Q: How can an antibody grip a site where greasy helix and strand side chains lie among charged and polar groups? The target is a DUF1659 domain-containing protein from Bacillales, and the binder is an Fv.

Target: MAAFNFDSASLKISYVTGVNEQGKAIVTSKTYRNVRDNVEASVVLSVVQAIASLSRYDFLLAEKTETETVDA

Starting Fv: VH: EVQLVQSGAEVKKPGSSVKVSCKASGGTFSDYIISWVRQAPGQGLEWMGVIFIAGGVTNYAQKFQGRVTITADESTSTAYMELSSLRSEDTAVYYCARYFGHSGVLSSWGQGTLVTVSS VL: NFMLTQPHSVSESPGKTVTISCTRSSGSIRRSLVQWYQQRPGSAPTTVIYEENKRPSGVPDRFSGSIDSSSNSASLTISGLKTEDEADYYCQSFDVKDQALVFGGGTKLTVL

This is the structural model for those sequences.
Amino acid sequence: MAAFNFDSASLKISYVTGVNEQGKAIVTSKTYRNVRDNVEASVVLSVVQAIASLSRYDFLLAEKTETETVDA
Amino acid sequence: EVQLVQSGAEVKKPGSSVKVSCKASGGTFSDYIISWVRQAPGQGLEWMGVIFIAGGVTNYAQKFQGRVTITADESTSTAYMELSSLRSEDTAVYYCARYFGHSGVLSSWGQGTLVTVSS
Amino acid sequence: NFMLTQPHSVSESPGKTVTISCTRSSGSIRRSLVQWYQQRPGSAPTTVIYEENKRPSGVPDRFSGSIDSSSNSASLTISGLKTEDEADYYCQSFDVKDQALVFGGGTKLTVL
Repeated sequence: MAAFNFDSASLKISYVTGVNEQGKAIVTSKTYRNVRDNVEASVVLSVVQAIASLSRYDFLLAEKTETETVDA
Repeated sequence: EVQLVQSGAEVKKPGSSVKVSCKASGGTFSDYIISWVRQAPGQGLEWMGVIFIAGGVTNYAQKFQGRVTITADESTSTAYMELSSLRSEDTAVYYCARYFGHSGVLSSWGQGTLVTVSS
Repeated sequence: NFMLTQPHSVSESPGKTVTISCTRSSGSIRRSLVQWYQQRPGSAPTTVIYEENKRPSGVPDRFSGSIDSSSNSASLTISGLKTEDEADYYCQSFDVKDQALVFGGGTKLTVL
């Protein structure tokens, strides 16, 4: 039977670092690689909170990307 | 109160690796955020990297990228820092430090581990 | 991608006031919060100021922190100096781009 198998995951955390001349947010992001399988949203929120505590930039969003392989 | 107790001093040869342990007591280890900071003799503090225990999420200073690996074992409440391809310039006291709550402030520090790299 | 520059040493007499500066080389000092650590010889650092101007429980109110945007610097001020204040002091900020902690070079405070 075919199955998906975890290969890798990353987190991309984005924050507002400014406003452009049209009044739209300027976004800066950092990608964290080698994230373990099945990371919960509450864990991502904890990472976001720790990062936010170090700077004056506003958190915008976080994205988890997973790659899986299909085996036969 | 959180306490961090590190492994003992080590003497290493150039080209080898070292793995320093940092055992935590108090609180809930899975909630911890642990940084590693080193200090060469007579020098200042130098940040090496961080682990967010709950997710295994790590970030390393660019200087150490490719040589440092930070891990944790939740079953023993222990974080680890491994530095490979050691050089004499890596002689330093290595500290683990815990972020305070969800703040990025380093509030609890281990006692330090002297790693001496000599031929 | 910035450095924090501190004077190598400062000295002052007991009972007096000393200020230790921490100047950011690029980007505004206000982009990230500044912490200050005290390290006595042979010991791990301890926090004396966090989030620019806050003191942890147990740190005397004669320790204070401030930010000066015009000089792009943070300052640690210690009033009523005591001989027990003799230590190394480090400022620390955060590089948002690299998500990395940045330490100043450290300042040796001598209380004569």

A: It must bury nonpolar surface while giving polar groups partners to replace water. All structures and binding effects here are predicted by computation, not measured. H: and L: mark the binder's heavy and light chains, target residues have no prefix, and numbering is sequential along each chain. Each variant is compared with the parent, the best design so far.

Q: What does H:F52→L do in CDR-H2?

A: The starting design has no reliable pose, so the phenylalanine's contacts are unknown. The variant scores below it. It cannot be placed either, leaving the cause unclear.

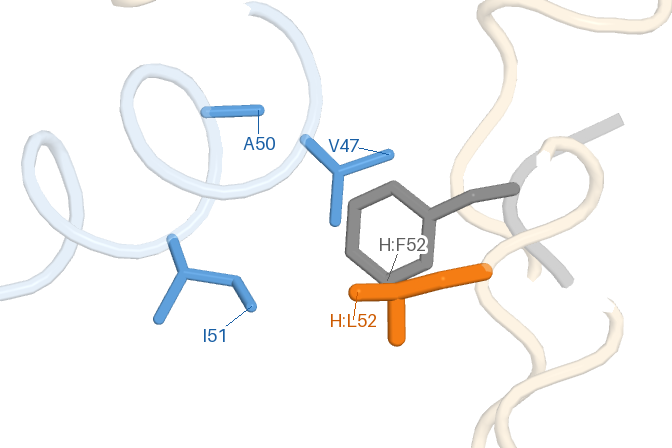
H:F52→L, with the old side chain gray, the new one orange, and target V47, A50 and I51 blue. In every panel, a dashed line is a polar contact in that particular model; the discussion ignores those that don't recur across predictions.

Q: And H:G55→W, in the same loop?

A: The glycine's contacts are likewise unknown. This variant is predicted to bind more tightly and becomes the parent. A defined pose appears, with tryptophan against L11, I13, Y32, V44, V47, V48 and I51, and a backbone hydrogen bond to R36. Its broad ring probably anchors the loop between strands and helix.

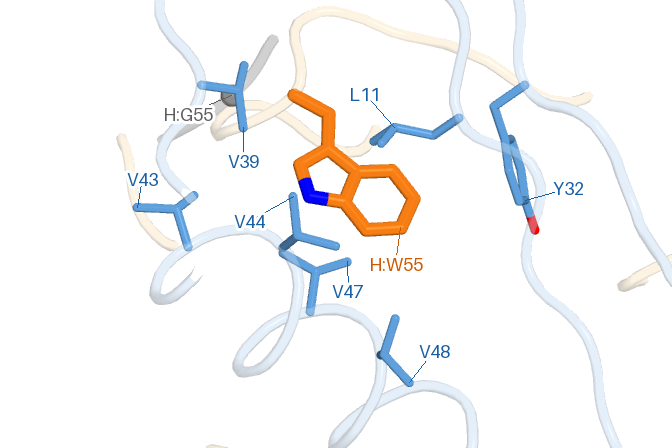
H:G55→W beside target L11, Y32, V44 and V47.

Q: What about H:W55→T?

A: This replaces the ring in that hydrophobic pocket, and scores far below the parent. The pose becomes uncertain, presumably because threonine is too small and polar to fill the space.

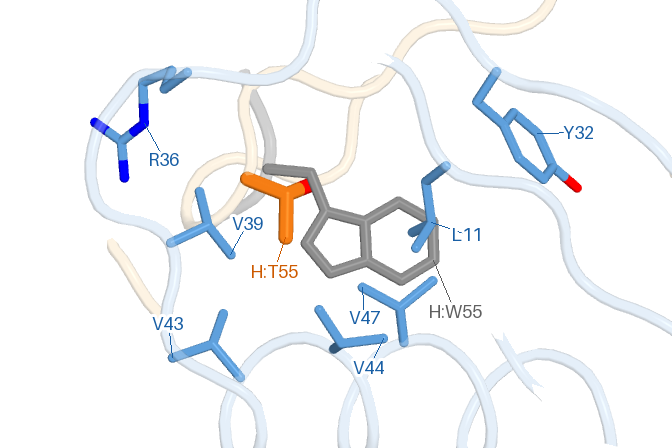
H:W55→T beside target L11, Y32 and V47.

Q: How does L:Q99→V fare in CDR-L3?

A: The glutamine rests against K30 and Y32 and hydrogen-bonds to Y32. The calculation disfavors valine. It touches both residues but cannot make the bond, a likely cost, and L:S32 loses contact with S55.

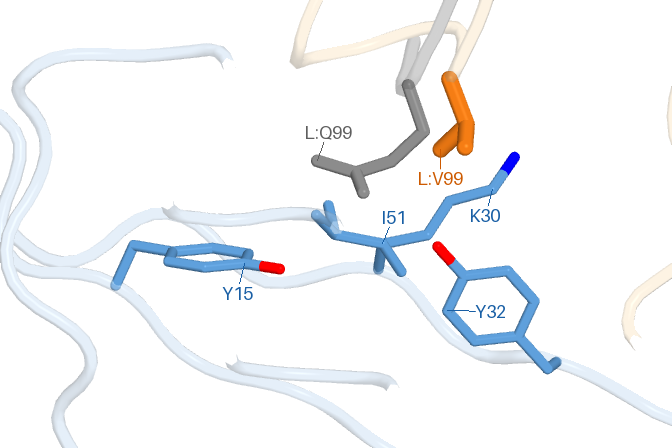
L:Q99→V beside target K30 and Y32.

Q: And H:S103→Y in CDR-H3?

A: The serine only grazes A50 and S53. Predicted binding is weaker. Tyrosine merely brushes S53 and L54, while H:E74 gains a salt bridge to R36 and H:Y99 meets L54, so the contacts do not explain the decline.

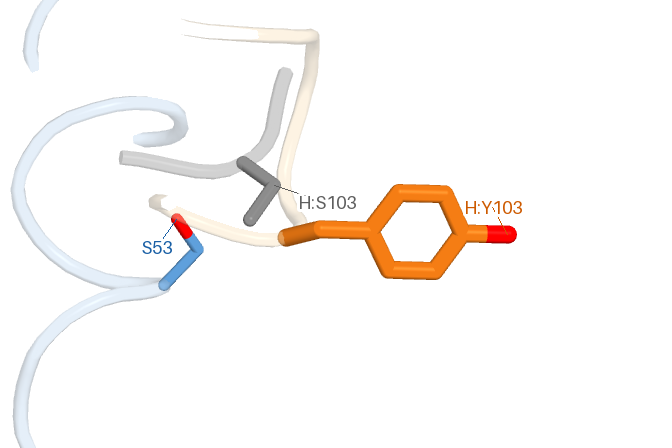
H:S103→Y beside target S53.

Q: What happens with H:A54→V/H:W55→G/H:S103→I?

A: The alanine's backbone bonds to R36, the tryptophan fills the pocket, and the serine skims the helix. The combination is strongly disfavored and has no dependable pose. Losing the ring is a plausible cause, though the mutations are not separated.

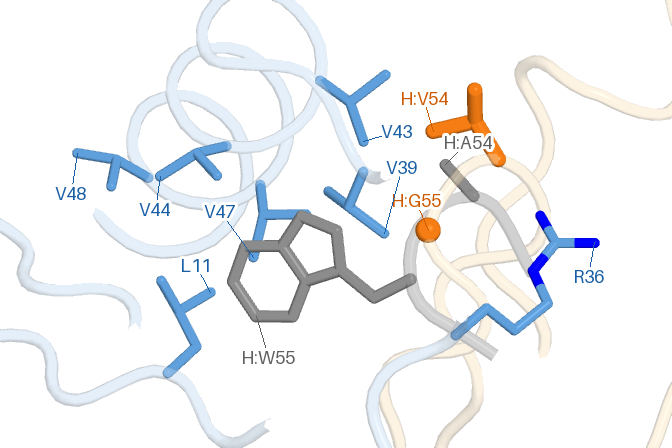
H:A54→V/H:W55→G beside target L11, R36 and V47.

Q: What does H:F52→L do in the present parent?

A: Here the phenylalanine lies against Y32, V47 and I51. The variant scores about level, so the parent stays. Leucine keeps those contacts, and H:S103 gains a backbone bond to S53. With H:W55 present, a smaller hydrophobic residue apparently suffices.

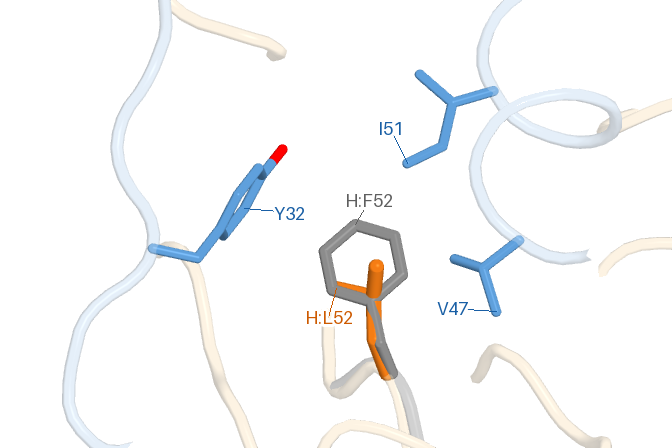
H:F52→L beside target Y32, V47 and I51.

Q: And H:N59→R/L:E51→R/L:Q99→F?

A: The CDR-H2 asparagine hydrogen-bonds to K30, the CDR-L2 glutamate grazes S53, and the glutamine bonds to Y32. Binding is predicted to be much weaker, with no settled pose. Lost hydrogen bonds and positive charge near K30 could both contribute.

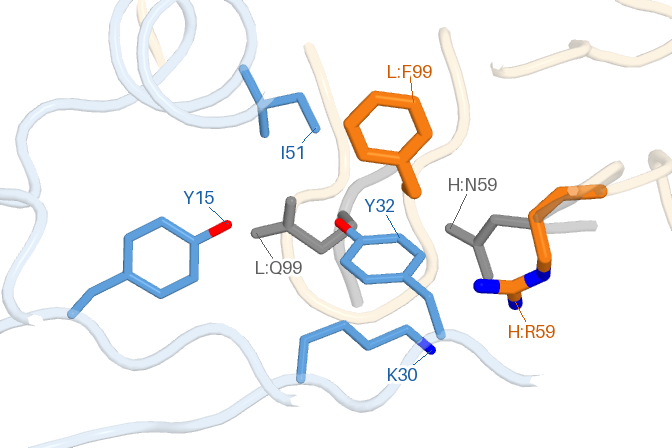
H:N59→R/L:Q99→F beside target K30 and Y32.

Q: What of H:W55→G/H:G104→S/L:R30→G?

A: Besides the pocket tryptophan, this changes a CDR-H3 glycine whose backbone bonds to A50 and S53, and a CDR-L1 arginine whose backbone bonds to R56. It scores far below the parent and cannot be reliably placed. An emptied pocket again fits, but the other mutations may share the blame.

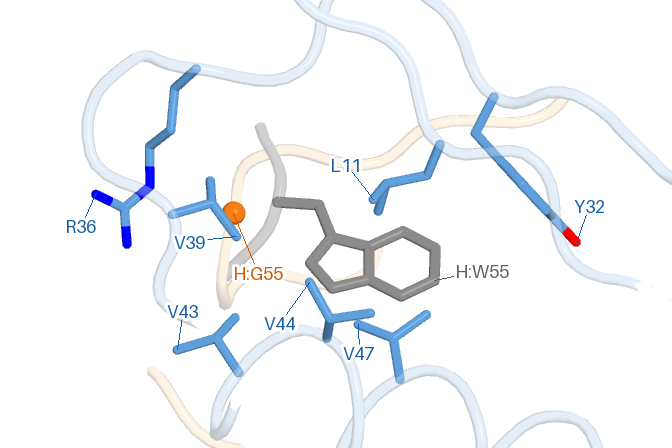
H:W55→G beside target L11, Y32 and V47.

Q: How about L:V96→F in CDR-L3?

A: The valine contacts Y15 and Y57. Predicted binding is essentially unchanged, and valine stays. Phenylalanine also reaches T28, and L:L101 meets L54, but losses may offset this: H:N59 with K30, L:S32 with S55, and L:L33's packing against L54.

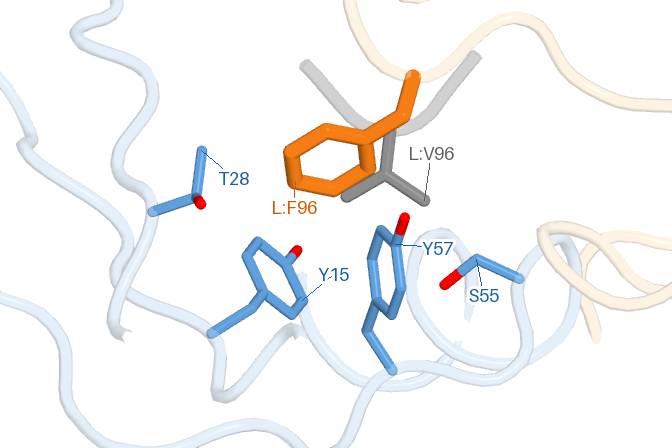
L:V96→F beside target Y15, T28 and Y57.

Q: And L:Q99→I?

A: This replaces the glutamine that touches K30 and bonds to Y32. The calculation strongly disfavors it, and no clear pose remains. As with valine, a branched nonpolar side chain seems ill suited to these polar partners.

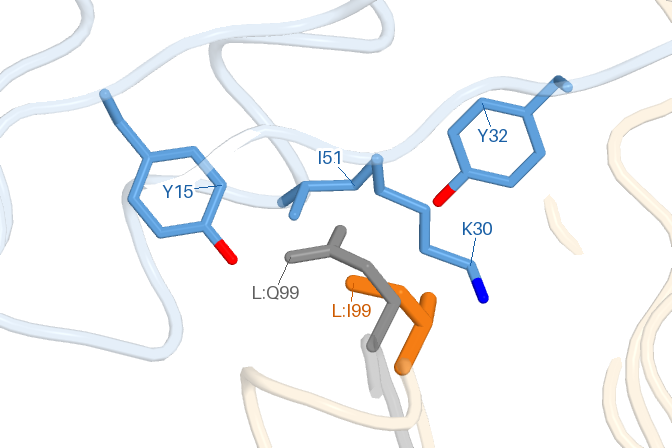
L:Q99→I beside target K30 and Y32.

Q: What does L:R31→S do in CDR-L1?

A: The arginine lies against Y57, hydrogen-bonds to it, and pairs backbones with R56. Serine scores above the parent and is carried forward. It keeps the packing and backbone bond but loses the bond to Y57. The contacts offer no obvious explanation, though less positive charge near R56 may help.

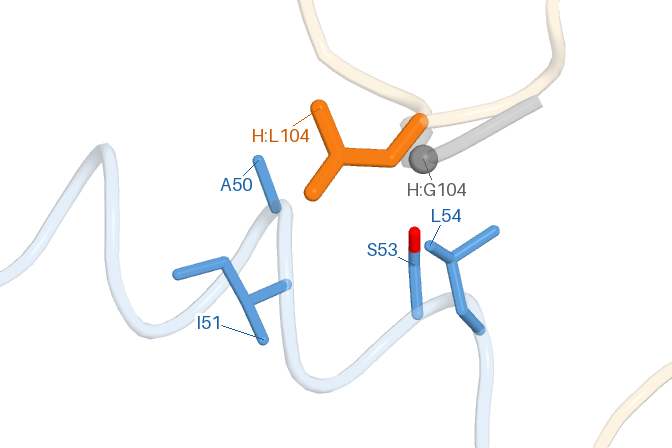
H:G104→L beside target A50, I51, S53 and L54.

Q: That takes H:G104→L out of turn, since it is made before L:R31→S, on the parent that still has L:R31. How does it fare?

A: The glycine's backbone bonds to A50 and S53. Leucine scores about the same and is not kept. It trades those bonds for packing against A50, I51 and L54, apparently an even exchange. H:E74 gains a salt bridge to R36, while L:L33 loses contact with R56. L:R31→S then follows and gives the new parent.

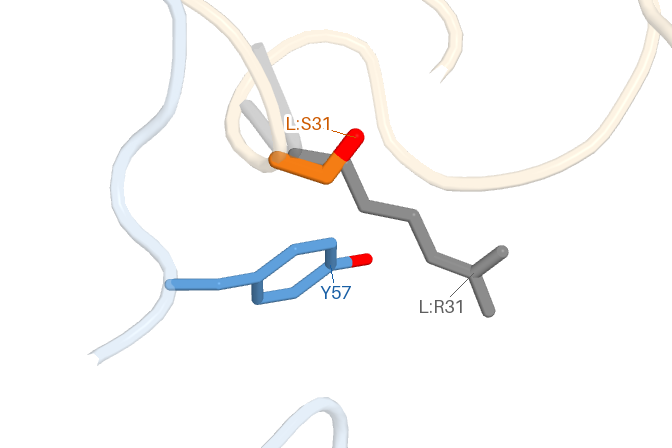
L:R31→S beside target Y57.

Q: What does L:Q99→I do with L:S31 in place?

A: The glutamine still touches K30 and bonds to Y32. The variant is predicted to bind much more weakly. This time isoleucine is seen against both residues, which points to the missing hydrogen bond as a cause.

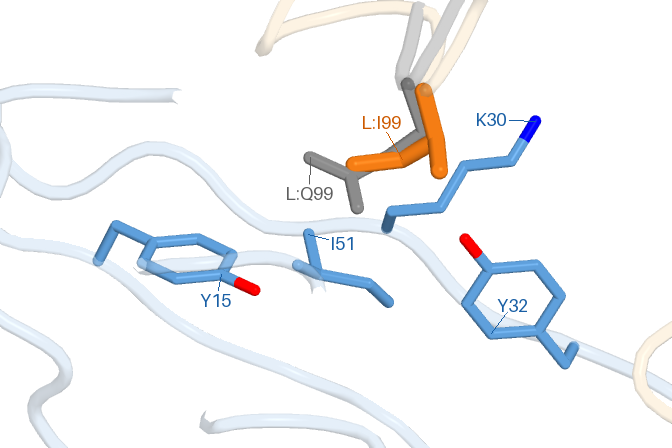
L:Q99→I beside target Y15, K30 and Y32.

Q: And H:A54→S/H:V57→A/L:R30→Q?

A: The alanine's backbone bonds to R36, the CDR-H2 valine presses on Y32 and V35, and the arginine sits near the like-charged R56. This variant scores far above the parent and replaces it. The backbone bonds to R36 and R56 persist, while H:A57 only skims Y32 through V35. Relief of repulsion or crowding may help, but no single mutation can be credited.

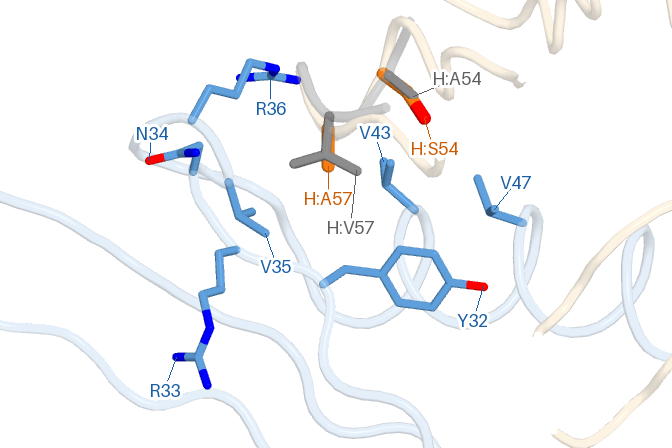
H:A54→S/H:V57→A beside target Y32, V35 and R36.

Q: What about H:F52→W?

A: The phenylalanine contacts Y32, V47 and I51. Tryptophan is heavily disfavored by the calculation. It keeps those partners, and L:S31 gains a bond to Y57, but H:W55 loses V48 and H:N59 loses Y32. The larger ring probably displaces its neighbors.

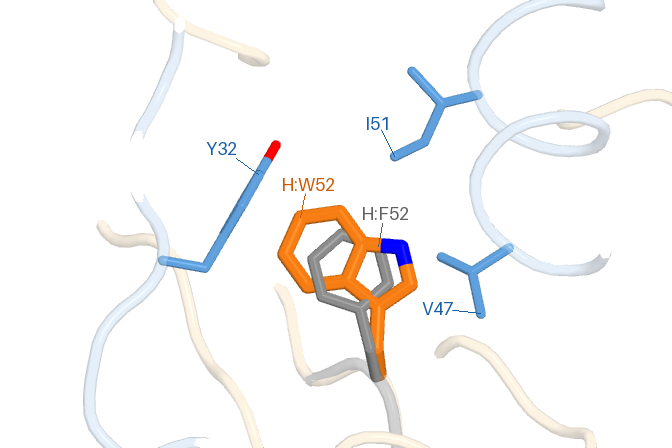
H:F52→W beside target Y32, V47 and I51.

Q: And H:W55→L/H:S103→T/L:E52→D?

A: The tryptophan fills the pocket, the serine's backbone now bonds to S53, and the CDR-L2 glutamate forms a salt bridge with R56. The variant scores below the parent. Aspartate keeps the bridge, threonine makes no lasting contact, and leucine retains the R36 backbone bond but packs against only L11 and V47. Poorer pocket filling is a likely contributor, though not isolated.

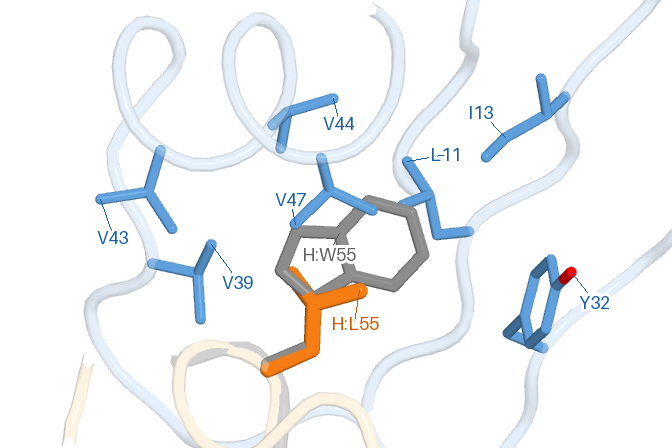
H:W55→L beside target L11, I13, Y32 and V47.

Q: Which design is best overall?

A: The one carrying H:A54→S/H:G55→W/H:V57→A/L:R30→Q/L:R31→S. It is predicted to bind far more tightly than the start, with a confidently modelled interface.

Final Fv: VH: EVQLVQSGAEVKKPGSSVKVSCKASGGTFSDYIISWVRQAPGQGLEWMGVIFISWGATNYAQKFQGRVTITADESTSTAYMELSSLRSEDTAVYYCARYFGHSGVLSSWGQGTLVTVSS VL: NFMLTQPHSVSESPGKTVTISCTRSSGSIQSSLVQWYQQRPGSAPTTVIYEENKRPSGVPDRFSGSIDSSSNSASLTISGLKTEDEADYYCQSFDVKDQALVFGGGTKLTVL

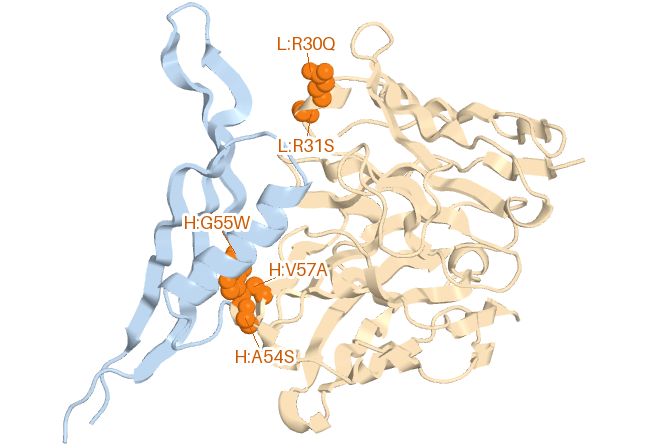
The final complex, with the target pale blue, the binder pale orange, and side chains that differ from the start as orange spheres.

Q: What does this target want from a binder?

A: The predictions favor a large aromatic anchor, H:W55, between strands and helix, with a moderately sized hydrophobic neighbor such as H:F52. They also favor polar partners for K30 and Y32, supplied by H:N59 and L:Q99.

Near R56, the preferred design has neutral L:Q30 and L:S31 making backbone bonds, and acidic L:E52 making a salt bridge. Nonpolar L:L33, L:F94 and L:V96 together cover I51, L54, Y15 and Y57, while the CDR-H3 backbone bonds to S53.

The calculations argue against shrinking H:W55, enlarging H:F52 to tryptophan or H:S103 to tyrosine, and making L:Q99 nonpolar. Extra hydrophobic bulk at H:G104 or L:V96 brings no predicted gain.